Designing a minibinder against endoribonuclease YbeY

The target is endoribonuclease YbeY from Francisella tularensis subsp. holarctica.

Target sequence: MDNLNINFINDDEHPIPSQDLLLKCLQLVADKHHISHAEVNLNIVSNDEIQQINKQFRNKDKPTNIISFEFEKPQGLPDDIANDFLGDIVIAPAVLENEAKEQNKEINDHWQHIFIHGLLHLLGYDHQDDQEAEVMENLEIQLLAQLGIANPYIEQENQNGR

Starting binder sequence: SLFDWRILLKVLKEYFSIILEGKKYEKLFEEFEKVGEKAEKAEKEGRIEEAIKLQEEVLKLFKRLIFRKKLAEAELANQ

Predicted complex (target, then binder):
Amino acid sequence: MDNLNINFINDDEHPIPSQDLLLKCLQLVADKHHISHAEVNLNIVSNDEIQQINKQFRNKDKPTNIISFEFEKPQGLPDDIANDFLGDIVIAPAVLENEAKEQNKEINDHWQHIFIHGLLHLLGYDHQDDQEAEVMENLEIQLLAQLGIANPYIEQENQNGR
Amino acid sequence: SLFDWRILLKVLKEYFSIILEGKKYEKLFEEFEKVGEKAEKAEKEGRIEEAIKLQEEVLKLFKRLIFRKKLAEAELANQ
């Protein structure tokens, strides 16, 4: 039985990585946090759609790569329903494609990084100050290494030097 | 596990403070109701494995509706 689940909501059929590639990310994040059961909704949207959401929730009227929404259990839902549900992740694949090209990254590596980043946000990590950012980035680097992916923050520095 | 899907229906109706309009949201809610009724029928007729699968689908639709409500509320607040 699968105890970890990604619900793919991709009505416009944008190209995305295989379910196995993204499930591996969820498995690594879950293992690190001793989580045996987890479910997440992955909403695949256009640049226009994520721009609208970014404006509505973060007051930034531009596309972004990913936005995470922790599940807030509604009043009246029984205590034993939806306990494994982490929430919703929204990704714009066209933004990720452009970022990977600009940063000279493999698209699947970039997807795994961004998806892990979103999963950590669903678990409550943030990067509003330097200490929080360091904790979150170090965890991302550690998990990506287990996937054979180089530290993306070093690659970002190299790209900026060009 | 088996549960009464009408609990989810009650939560959705009480949780939403806005009129349920909009073709995309309305279609998703109609699907939720249809699958919930199928799950109830399957349970009543003793098709337990089918009822469990349909209840899992109902719960997935419920989670999608909660998120759609959050997006719709943010859109209305910005008008």
């Amino acid at each position: 039985m699968d105890n970890l689940n990604i619900n793919f909501i991709n009505d416009d059929e944008h190209p995305i990585p295989s379910q196995d590639l993204l499930l591996k990310c969820l498995q690594l994040v879950a293992d690190k946090h001793h989580i045996s059961h987890a479910e997440v909704n992955l909403n695949i949207v256009s640049n226009d759609e994520i721009q609208q959401i970014n404006k509505q929730f973060r007051n930034k009227d531009k596309p972004t790569n990913i936005i995470s929404f922790e599940f807030e259990k509604p009043q009246g839902l029984p205590d034993d329903i939806a306990n494994d549900f982490l929430g919703d992740i929204v990704i714009a694949p066209a933004v990720l494609e452009n970022e990977a090209k600009e940063q000279n990254k493999e698209i699947n590596d970039h997807w795994q990084h961004i998806f892990i980043h979103g999963l950590l946000h669903l678990l409550g990590y943030d990067h509003q100050d330097d200490q929080e950012a360091e904790v979150m980035e170090n965890l991302e680097i550690q998990l990506l290494a287990q996937l054979g992916i180089a530290n993306p923050y070093i690659e970002q520095e190299n790209q900026n030097g060009r | 596990s088996l549960f009464d899907w009408r609990i989810l229906l009650k939560v959705l109706k009480e949780y939403f403070s806005i009129i349920l309009e909009g073709k995309k949201y309305e279609k998703l809610f109609e699907e939720f109701e249809k699958v919930g009724e199928k799950a109830e029928k399957a349970e009543k007729e003793g098709r337990i494995e089918e009822a469990i699968k349909l209840q899992e689908e109902v719960l997935k639709l419920f989670k999608r509706l909660i998120f759609r409500k959050k997006l719709a509320e943010a859109e209305l607040a910005n008008q």

All structures here are computed, and whether a substitution helps, harms or maintains binding is likewise predicted rather than measured.

1. What comes of changing lysine 60 to asparagine in the binder's third helix? Result: The design is inferior by the score, and the starting sequence remains the working design. Lys60 rests against the target's Asn7, whereas Asn60 only grazes target Asn7 and Glu39. The binder's Lys63 also stops packing against that glutamate. Asparagine may be too short to bridge the gap.

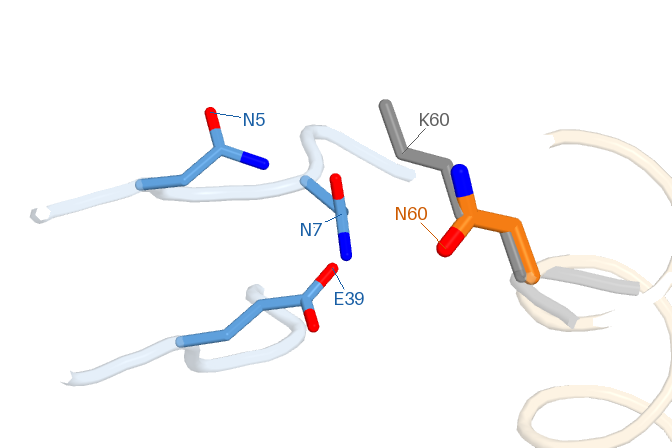
Lysine 60 to asparagine, with the old side chain in gray, the new one in orange and target Asn5, Asn7 and Glu39 in blue. Throughout, dashed lines are the polar contacts of just the one model drawn; some don't hold up in repeat predictions, and the text doesn't count them.

2. What about lysine 63 to tyrosine with phenylalanine 67 to glycine, both in the third helix? Result: By the model, binding is far less likely. Tyr63 keeps the packing against target Glu39, Ala82 and Phe85 but cannot form lysine's salt bridge to Glu39. Phe67 lies against target Asn43, Phe69, Asp88 and Val90, while Gly67 hardly reaches the surface. Losing the ring probably leaves this patch uncovered, and glycine also tends to weaken helices.

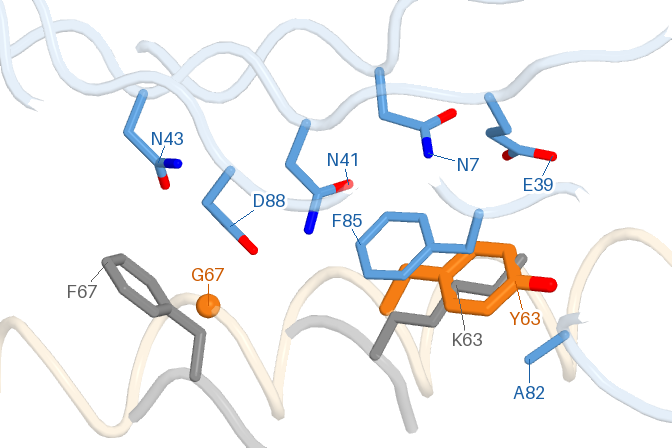
Lysine 63 to tyrosine and phenylalanine 67 to glycine, with target residues including Glu39, Asn43, Phe85 and Asp88.

3. How does the third helix respond to lysine 60 to threonine, lysine 70 to phenylalanine and leucine 71 to valine? Result: This design is far inferior by the score. Thr60 has no stable contact, and Phe70 meets target Phe57 as lysine does. Leu71 packs against target Ile53 and Phe57, but Val71 merely brushes Gln56 and Phe57. Shorter side chains at 60 and 71 plausibly cost packing, though their effects are not separated.

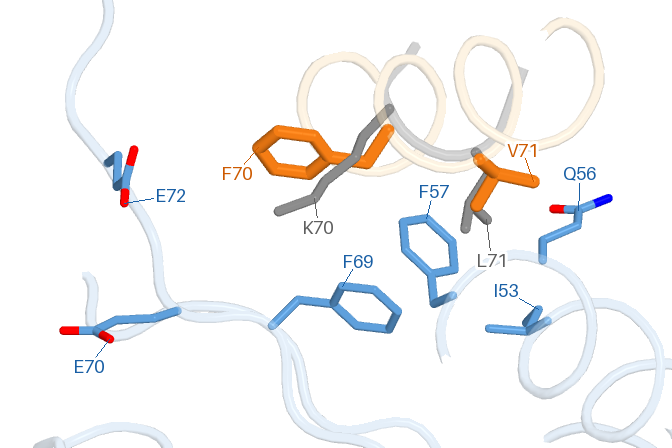
Lysine 70 to phenylalanine and leucine 71 to valine, with target residues including Ile53, Gln56 and Phe57.

4. What follows from tyrosine 15 to histidine in the first helix, together with lysine 70 to arginine? Result: The binder is more likely to bind, by the model, and becomes the working design. His15 trades tyrosine's packing against target Pro74 for a light touch on Gln75. Where Lys70 leans on target Phe57, Arg70 lies against Phe69 and Glu72, forming a salt bridge with Glu72 and a hydrogen bond to the backbone of target Glu70. Arginine's broad, charged tip suits these partners and probably explains the gain, although the substitutions arrive together.

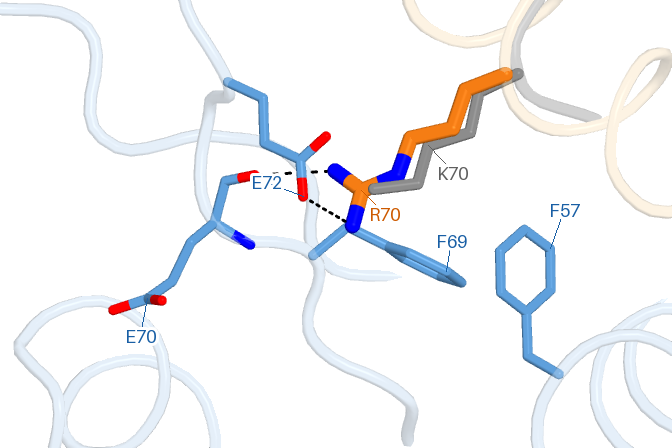
Lysine 70 to arginine, with target Phe57, Phe69, Glu70 and Glu72.

5. What happens with serine 1 to glutamine at the binder's tip, phenylalanine 67 to isoleucine and arginine 70 to glutamate? Result: The score rates it far inferior. The binder adopts a different pose, with Ile67 against target Glu39 and Phe85, away from the patch that Phe67 covers. Position 1 has no lasting contact either way, and binder Glu70 loses all of arginine's. Repulsion from target Glu72 may compound the loss of the ring.

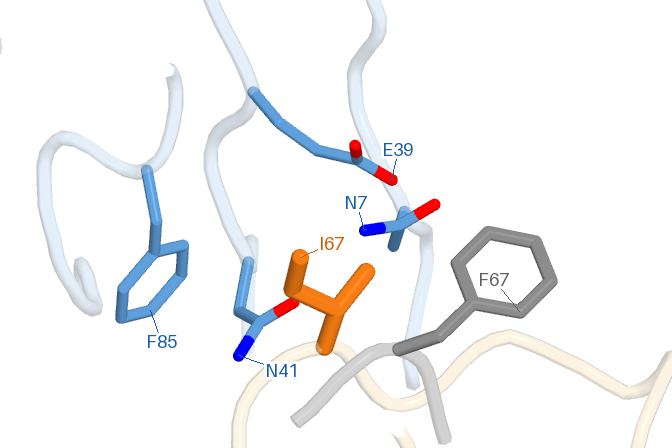
Phenylalanine 67 to isoleucine, with the old binder laid onto the new pose beside target Asn7, Glu39, Asn41 and Phe85.

6. How does valine 11 to glycine, in the first helix, fare alongside lysine 63 to tyrosine? Result: The model finds binding slightly less likely. Val11 sits against Pro74 and Gly76 in a target loop, and glycine gives up those contacts. Tyr63 adds packing with target Phe71 but forfeits the salt bridge to Glu39. A looser hold on the loop may outweigh whatever the ring contributes.

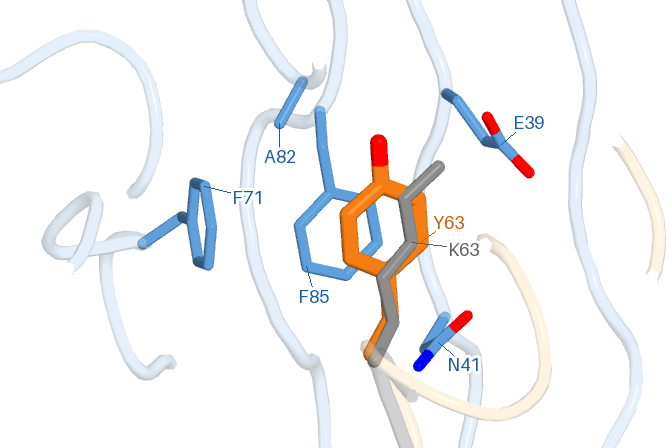
Lysine 63 to tyrosine, with target Glu39, Asn41, Phe71, Ala82 and Phe85.

7. What does lysine 63 to leucine do alone? Result: The score is about level, and the working design stands. Leu63 keeps the contact with target Phe85 and reaches Phe71, while the packing and salt bridge with Glu39 disappear. Nonpolar contact seems to compensate for the lost charge pair, suggesting that the salt bridge is dispensable.

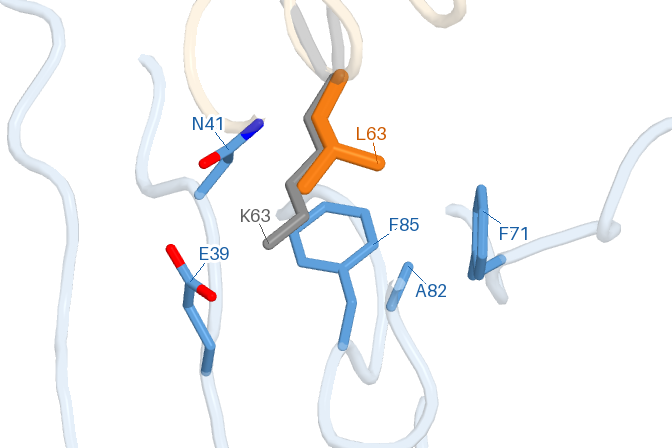
Lysine 63 to leucine, with target residues including Glu39, Phe71 and Phe85.

8. What is the effect of asparagine 78 to tyrosine, at the end of the third helix? Result: It is slightly inferior by the score. Asn78 makes a hydrogen bond to the backbone of target Gln56. Tyr78 bonds to the backbones of target Lys55 and Gln56 and packs against both. These added contacts do not explain the decline.

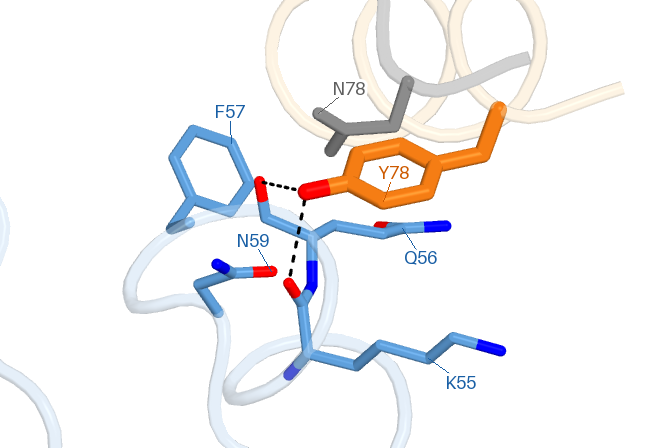
Asparagine 78 to tyrosine, with target Lys55, Gln56, Phe57 and Asn59.

9. What if the binder takes isoleucine 7 to asparagine in the first helix, phenylalanine 67 to isoleucine and arginine 70 to tryptophan? Result: Binding is far less likely, by the model. The binder cannot be placed reliably, so its new contacts are unknown. The substitutions remove the isoleucine that meets target Pro78, the ring that covers target Phe69 and Val90, and the charge paired with target Glu72. Any of these losses could contribute.

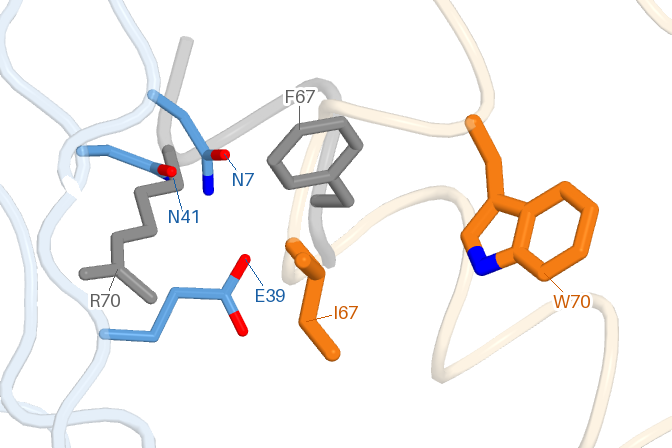
Phenylalanine 67 to isoleucine and arginine 70 to tryptophan, with the old binder laid onto the new pose beside target Asn7, Glu39 and Asn41.

10. How do histidine 15 to tyrosine and leucine 20 to methionine, in the first helix, combine with lysine 63 to tyrosine? Result: The design is about as likely to bind, by the model, and is not kept. Tyr15 packs against target Pro74 again, and position 20 has no steady partner. Tyr63 gains target Phe71 and Ala82 at the cost of the salt bridge. That Tyr15 returns with no overall loss hints that Arg70 drives the gain in design 4.

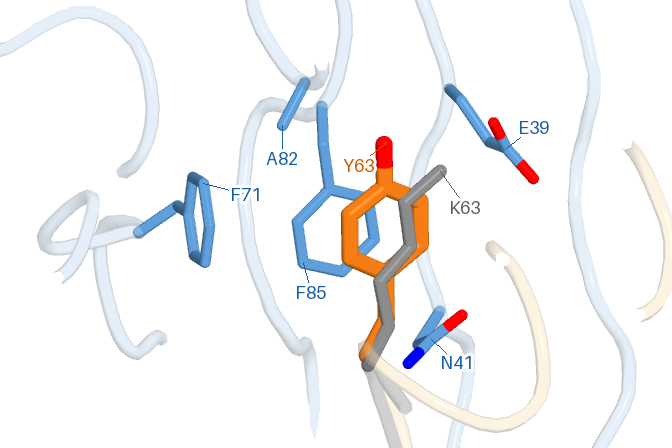
Lysine 63 to tyrosine, shown among target Glu39, Asn41, Phe71, Ala82 and Phe85.

11. What comes of phenylalanine 16 to proline, glutamate 43 to arginine and arginine 70 to glutamate, one in each helix? Result: By the score, the design is far inferior. The pose changes, bringing position 16, previously out of contact, onto target Phe57, Phe69 and Asp88. Binder Arg43 and Glu70 make no stable contacts. Proline may distort the first helix, and as in design 5, an acid replaces the partner of target Glu72.

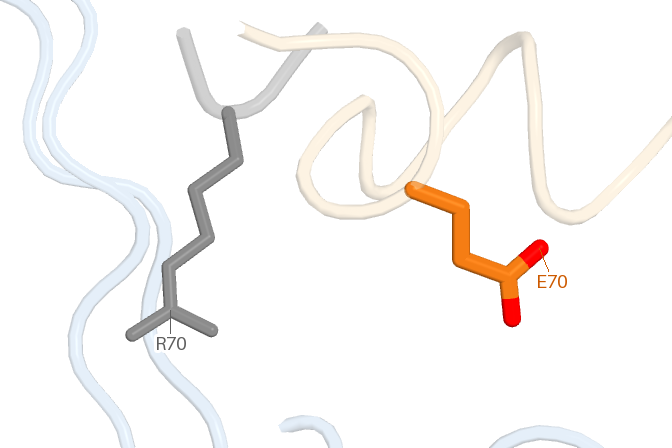
Arginine 70 to glutamate, with the old binder laid onto the new pose and no target residue close enough to draw.

12. What does lysine 63 to tyrosine do by itself? Result: It is slightly superior by the score and joins the working design. Tyr63 packs against target Phe71 and Ala82 as well as Phe85, and binder Val11 gains target Leu77. The ring appears to suit this aromatic patch, though the salt bridges from binder positions 63 and 70 are lost. Design 6 differs from this one only by Gly11, which shows that the model prefers valine there.

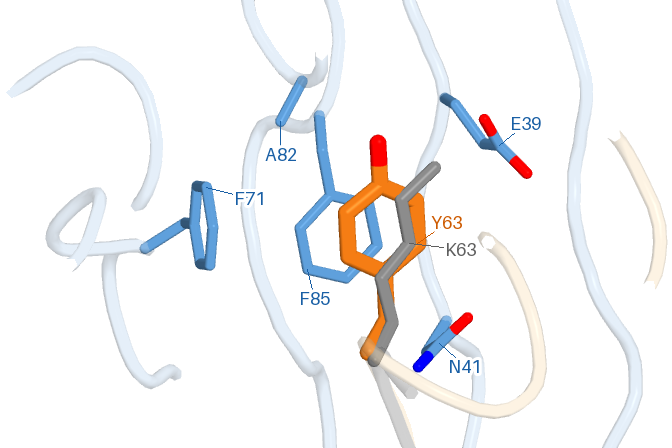
Lysine 63 to tyrosine, beside target Glu39, Asn41, Phe71, Ala82 and Phe85.

13. What about glutamate 14 to lysine, lysine 34 to arginine and isoleucine 52 to glutamate, in the first, second and third helices respectively? Result: The score is essentially unchanged, so this set is not adopted. None of these positions holds a target contact before or after. Elsewhere, binder Arg70 recovers its salt bridge with target Glu72 and binder His15 leaves target Pro74, with no evident net effect.

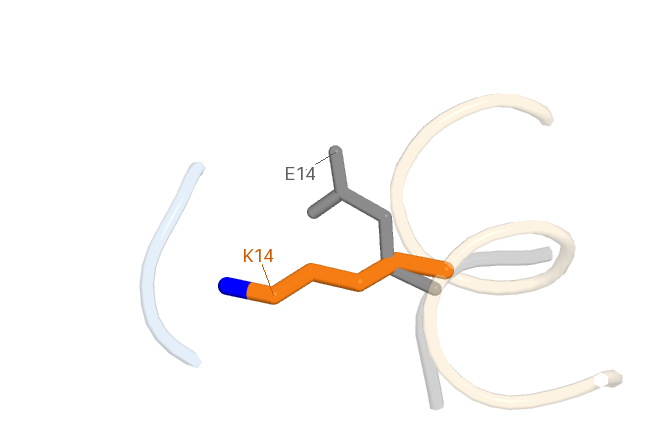
Glutamate 14 to lysine, with no target residue near enough to draw.

14. How does the binder fare with glycine 22 to aspartate in a loop, plus isoleucine 52 to glutamate and glutamine 55 to leucine in the third helix? Result: It is slightly more likely to bind, by the model, and all three enter the working design. Neither the old nor the new residues engage the target steadily, and binder Lys60 stops packing against target Asn7. The contacts do not account for the gain, which might arise within the binder's own fold.

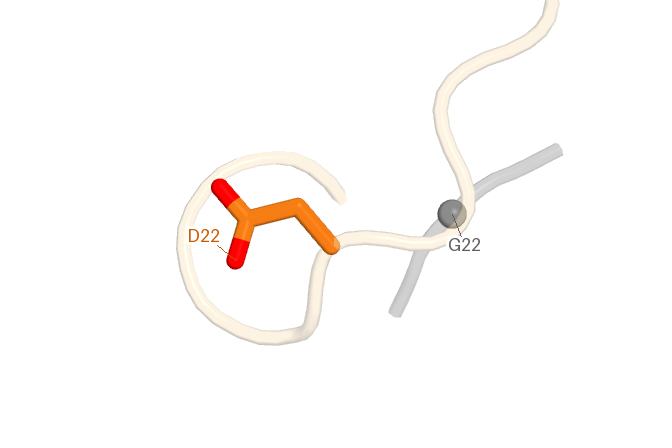
Glycine 22 to aspartate, with no target residue close enough to show.

15. What follows from leucine 20 to methionine with lysine 34 to arginine? Result: Binding is about equally likely, by the model, and the working design stays. Both positions remain without lasting target contacts, while binder His15 slips off target Pro74. Each substitution preserves its side chain's character, nonpolar or positive, which fits the neutral outcome.

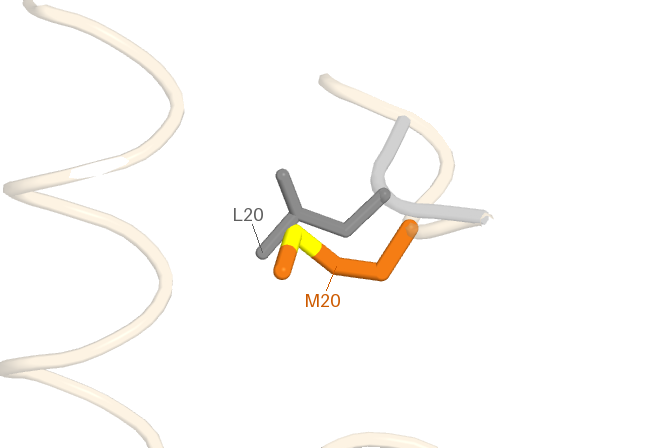
Leucine 20 to methionine, with no target residue near enough to show.

16. What happens with glutamate 14 to lysine and phenylalanine 16 to glutamate in the first helix, plus tyrosine 25 to asparagine in the second? Result: Slightly superior by the score, this becomes the working design. None of the three has a steady target contact in either form. Binder Arg70 regains its salt bridge to target Glu72, and binder Lys60 exchanges polar bonds to target Asn7 and Glu39 for packing against Asn7. The same bridge returns without benefit in design 13, so the cause is uncertain.

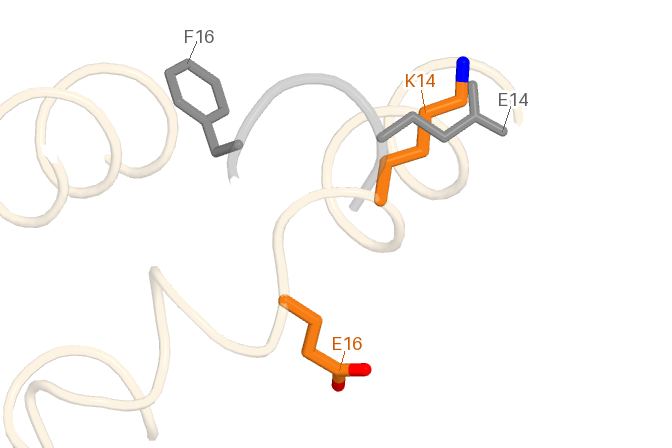
Glutamate 14 to lysine and phenylalanine 16 to glutamate, with no target residue close enough to draw.

17. What is the effect of glutamate 43 to isoleucine in the second helix? Result: The two designs are comparable by the score, and glutamate stays. Neither side chain holds on to the target. Binder Asn78 gains packing and a hydrogen bond with target Gln56, but as in design 8, extra contact at this end brings no predicted benefit.

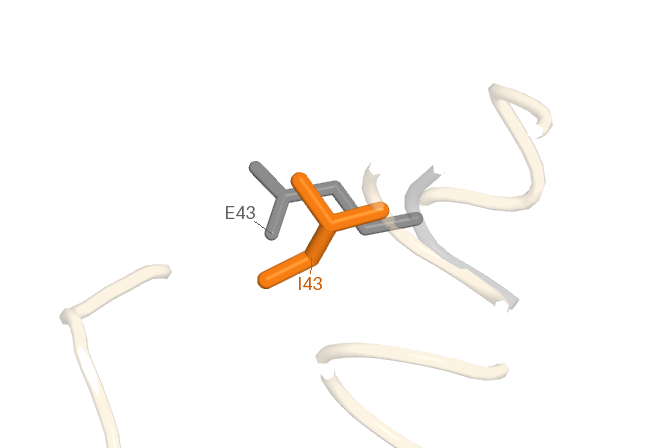
Glutamate 43 to isoleucine, with no target residue near enough to appear.

18. How do lysine 60 to glutamine, arginine 64 to isoleucine and arginine 70 to isoleucine fare together in the third helix? Result: The model makes binding slightly less likely. Positions 60 and 64 still rest against target Asn7 and Ile9, respectively. Ile70 retains target Phe57 but loses the packing with Phe69, the backbone hydrogen bond to Glu70 and the salt bridge with Glu72. Those losses are the likeliest cause, though the substitution is not tested alone.

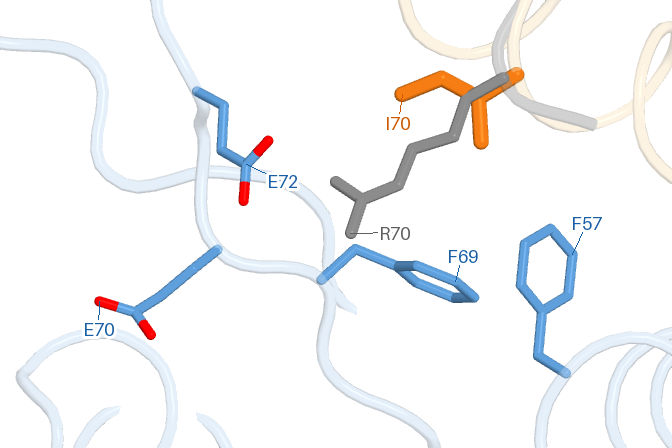
Arginine 70 to isoleucine, with target Phe57, Phe69, Glu70 and Glu72.

The best overall is design 16, which is far superior to the start by the score and has a confidently predicted interface. It carries His15 and Arg70 from design 4, Tyr63 from design 12, Asp22, Glu52 and Leu55 from design 14, and its own Lys14, Glu16 and Asn25.

Final binder sequence: SLFDWRILLKVLKKHESIILEDKKNEKLFEEFEKVGEKAEKAEKEGRIEEAEKLLEEVLKLFYRLIFRKRLAEAELANQ

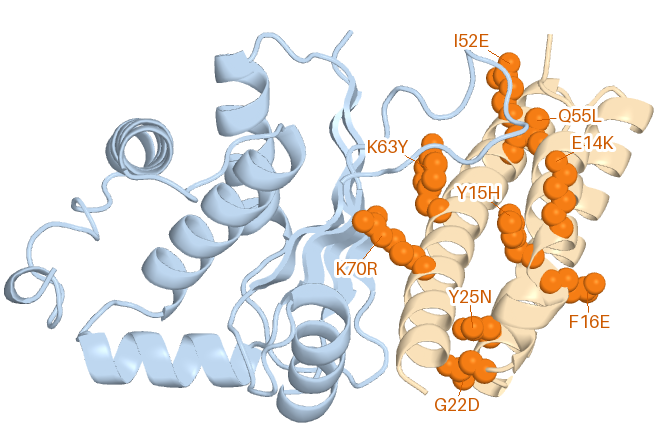
The whole final complex, with the target in pale blue, the binder in pale orange and side chains that differ from the start as orange spheres.

The predictions favor an interface carried by the binder's third helix. They favor phenylalanine at 67, covering target Asn43, Phe69, Asp88 and Val90, and arginine at 70, reaching target Glu72 and the Glu70 backbone. At 63, tyrosine against target Phe71, Ala82 and Phe85 has a slight edge over lysine, while leucine roughly matches lysine. Long side chains appear useful on either flank, with Lys60 reaching target Asn7 and Leu71 meeting target Ile53 and Phe57. The binder's nonpolar Phe3, Ile7, Val11 and Phe62 cover the target loop from Pro74 to Ile81.

The predictions disfavor glycine at binder position 11, asparagine at 60 and, mildly, tyrosine at 78. Every design that replaces Phe67, puts glutamate at 70 or shortens Leu71 is far inferior by the score, although each also carries other substitutions. Changes away from the interface can bring small predicted gains when these central side chains stay in place.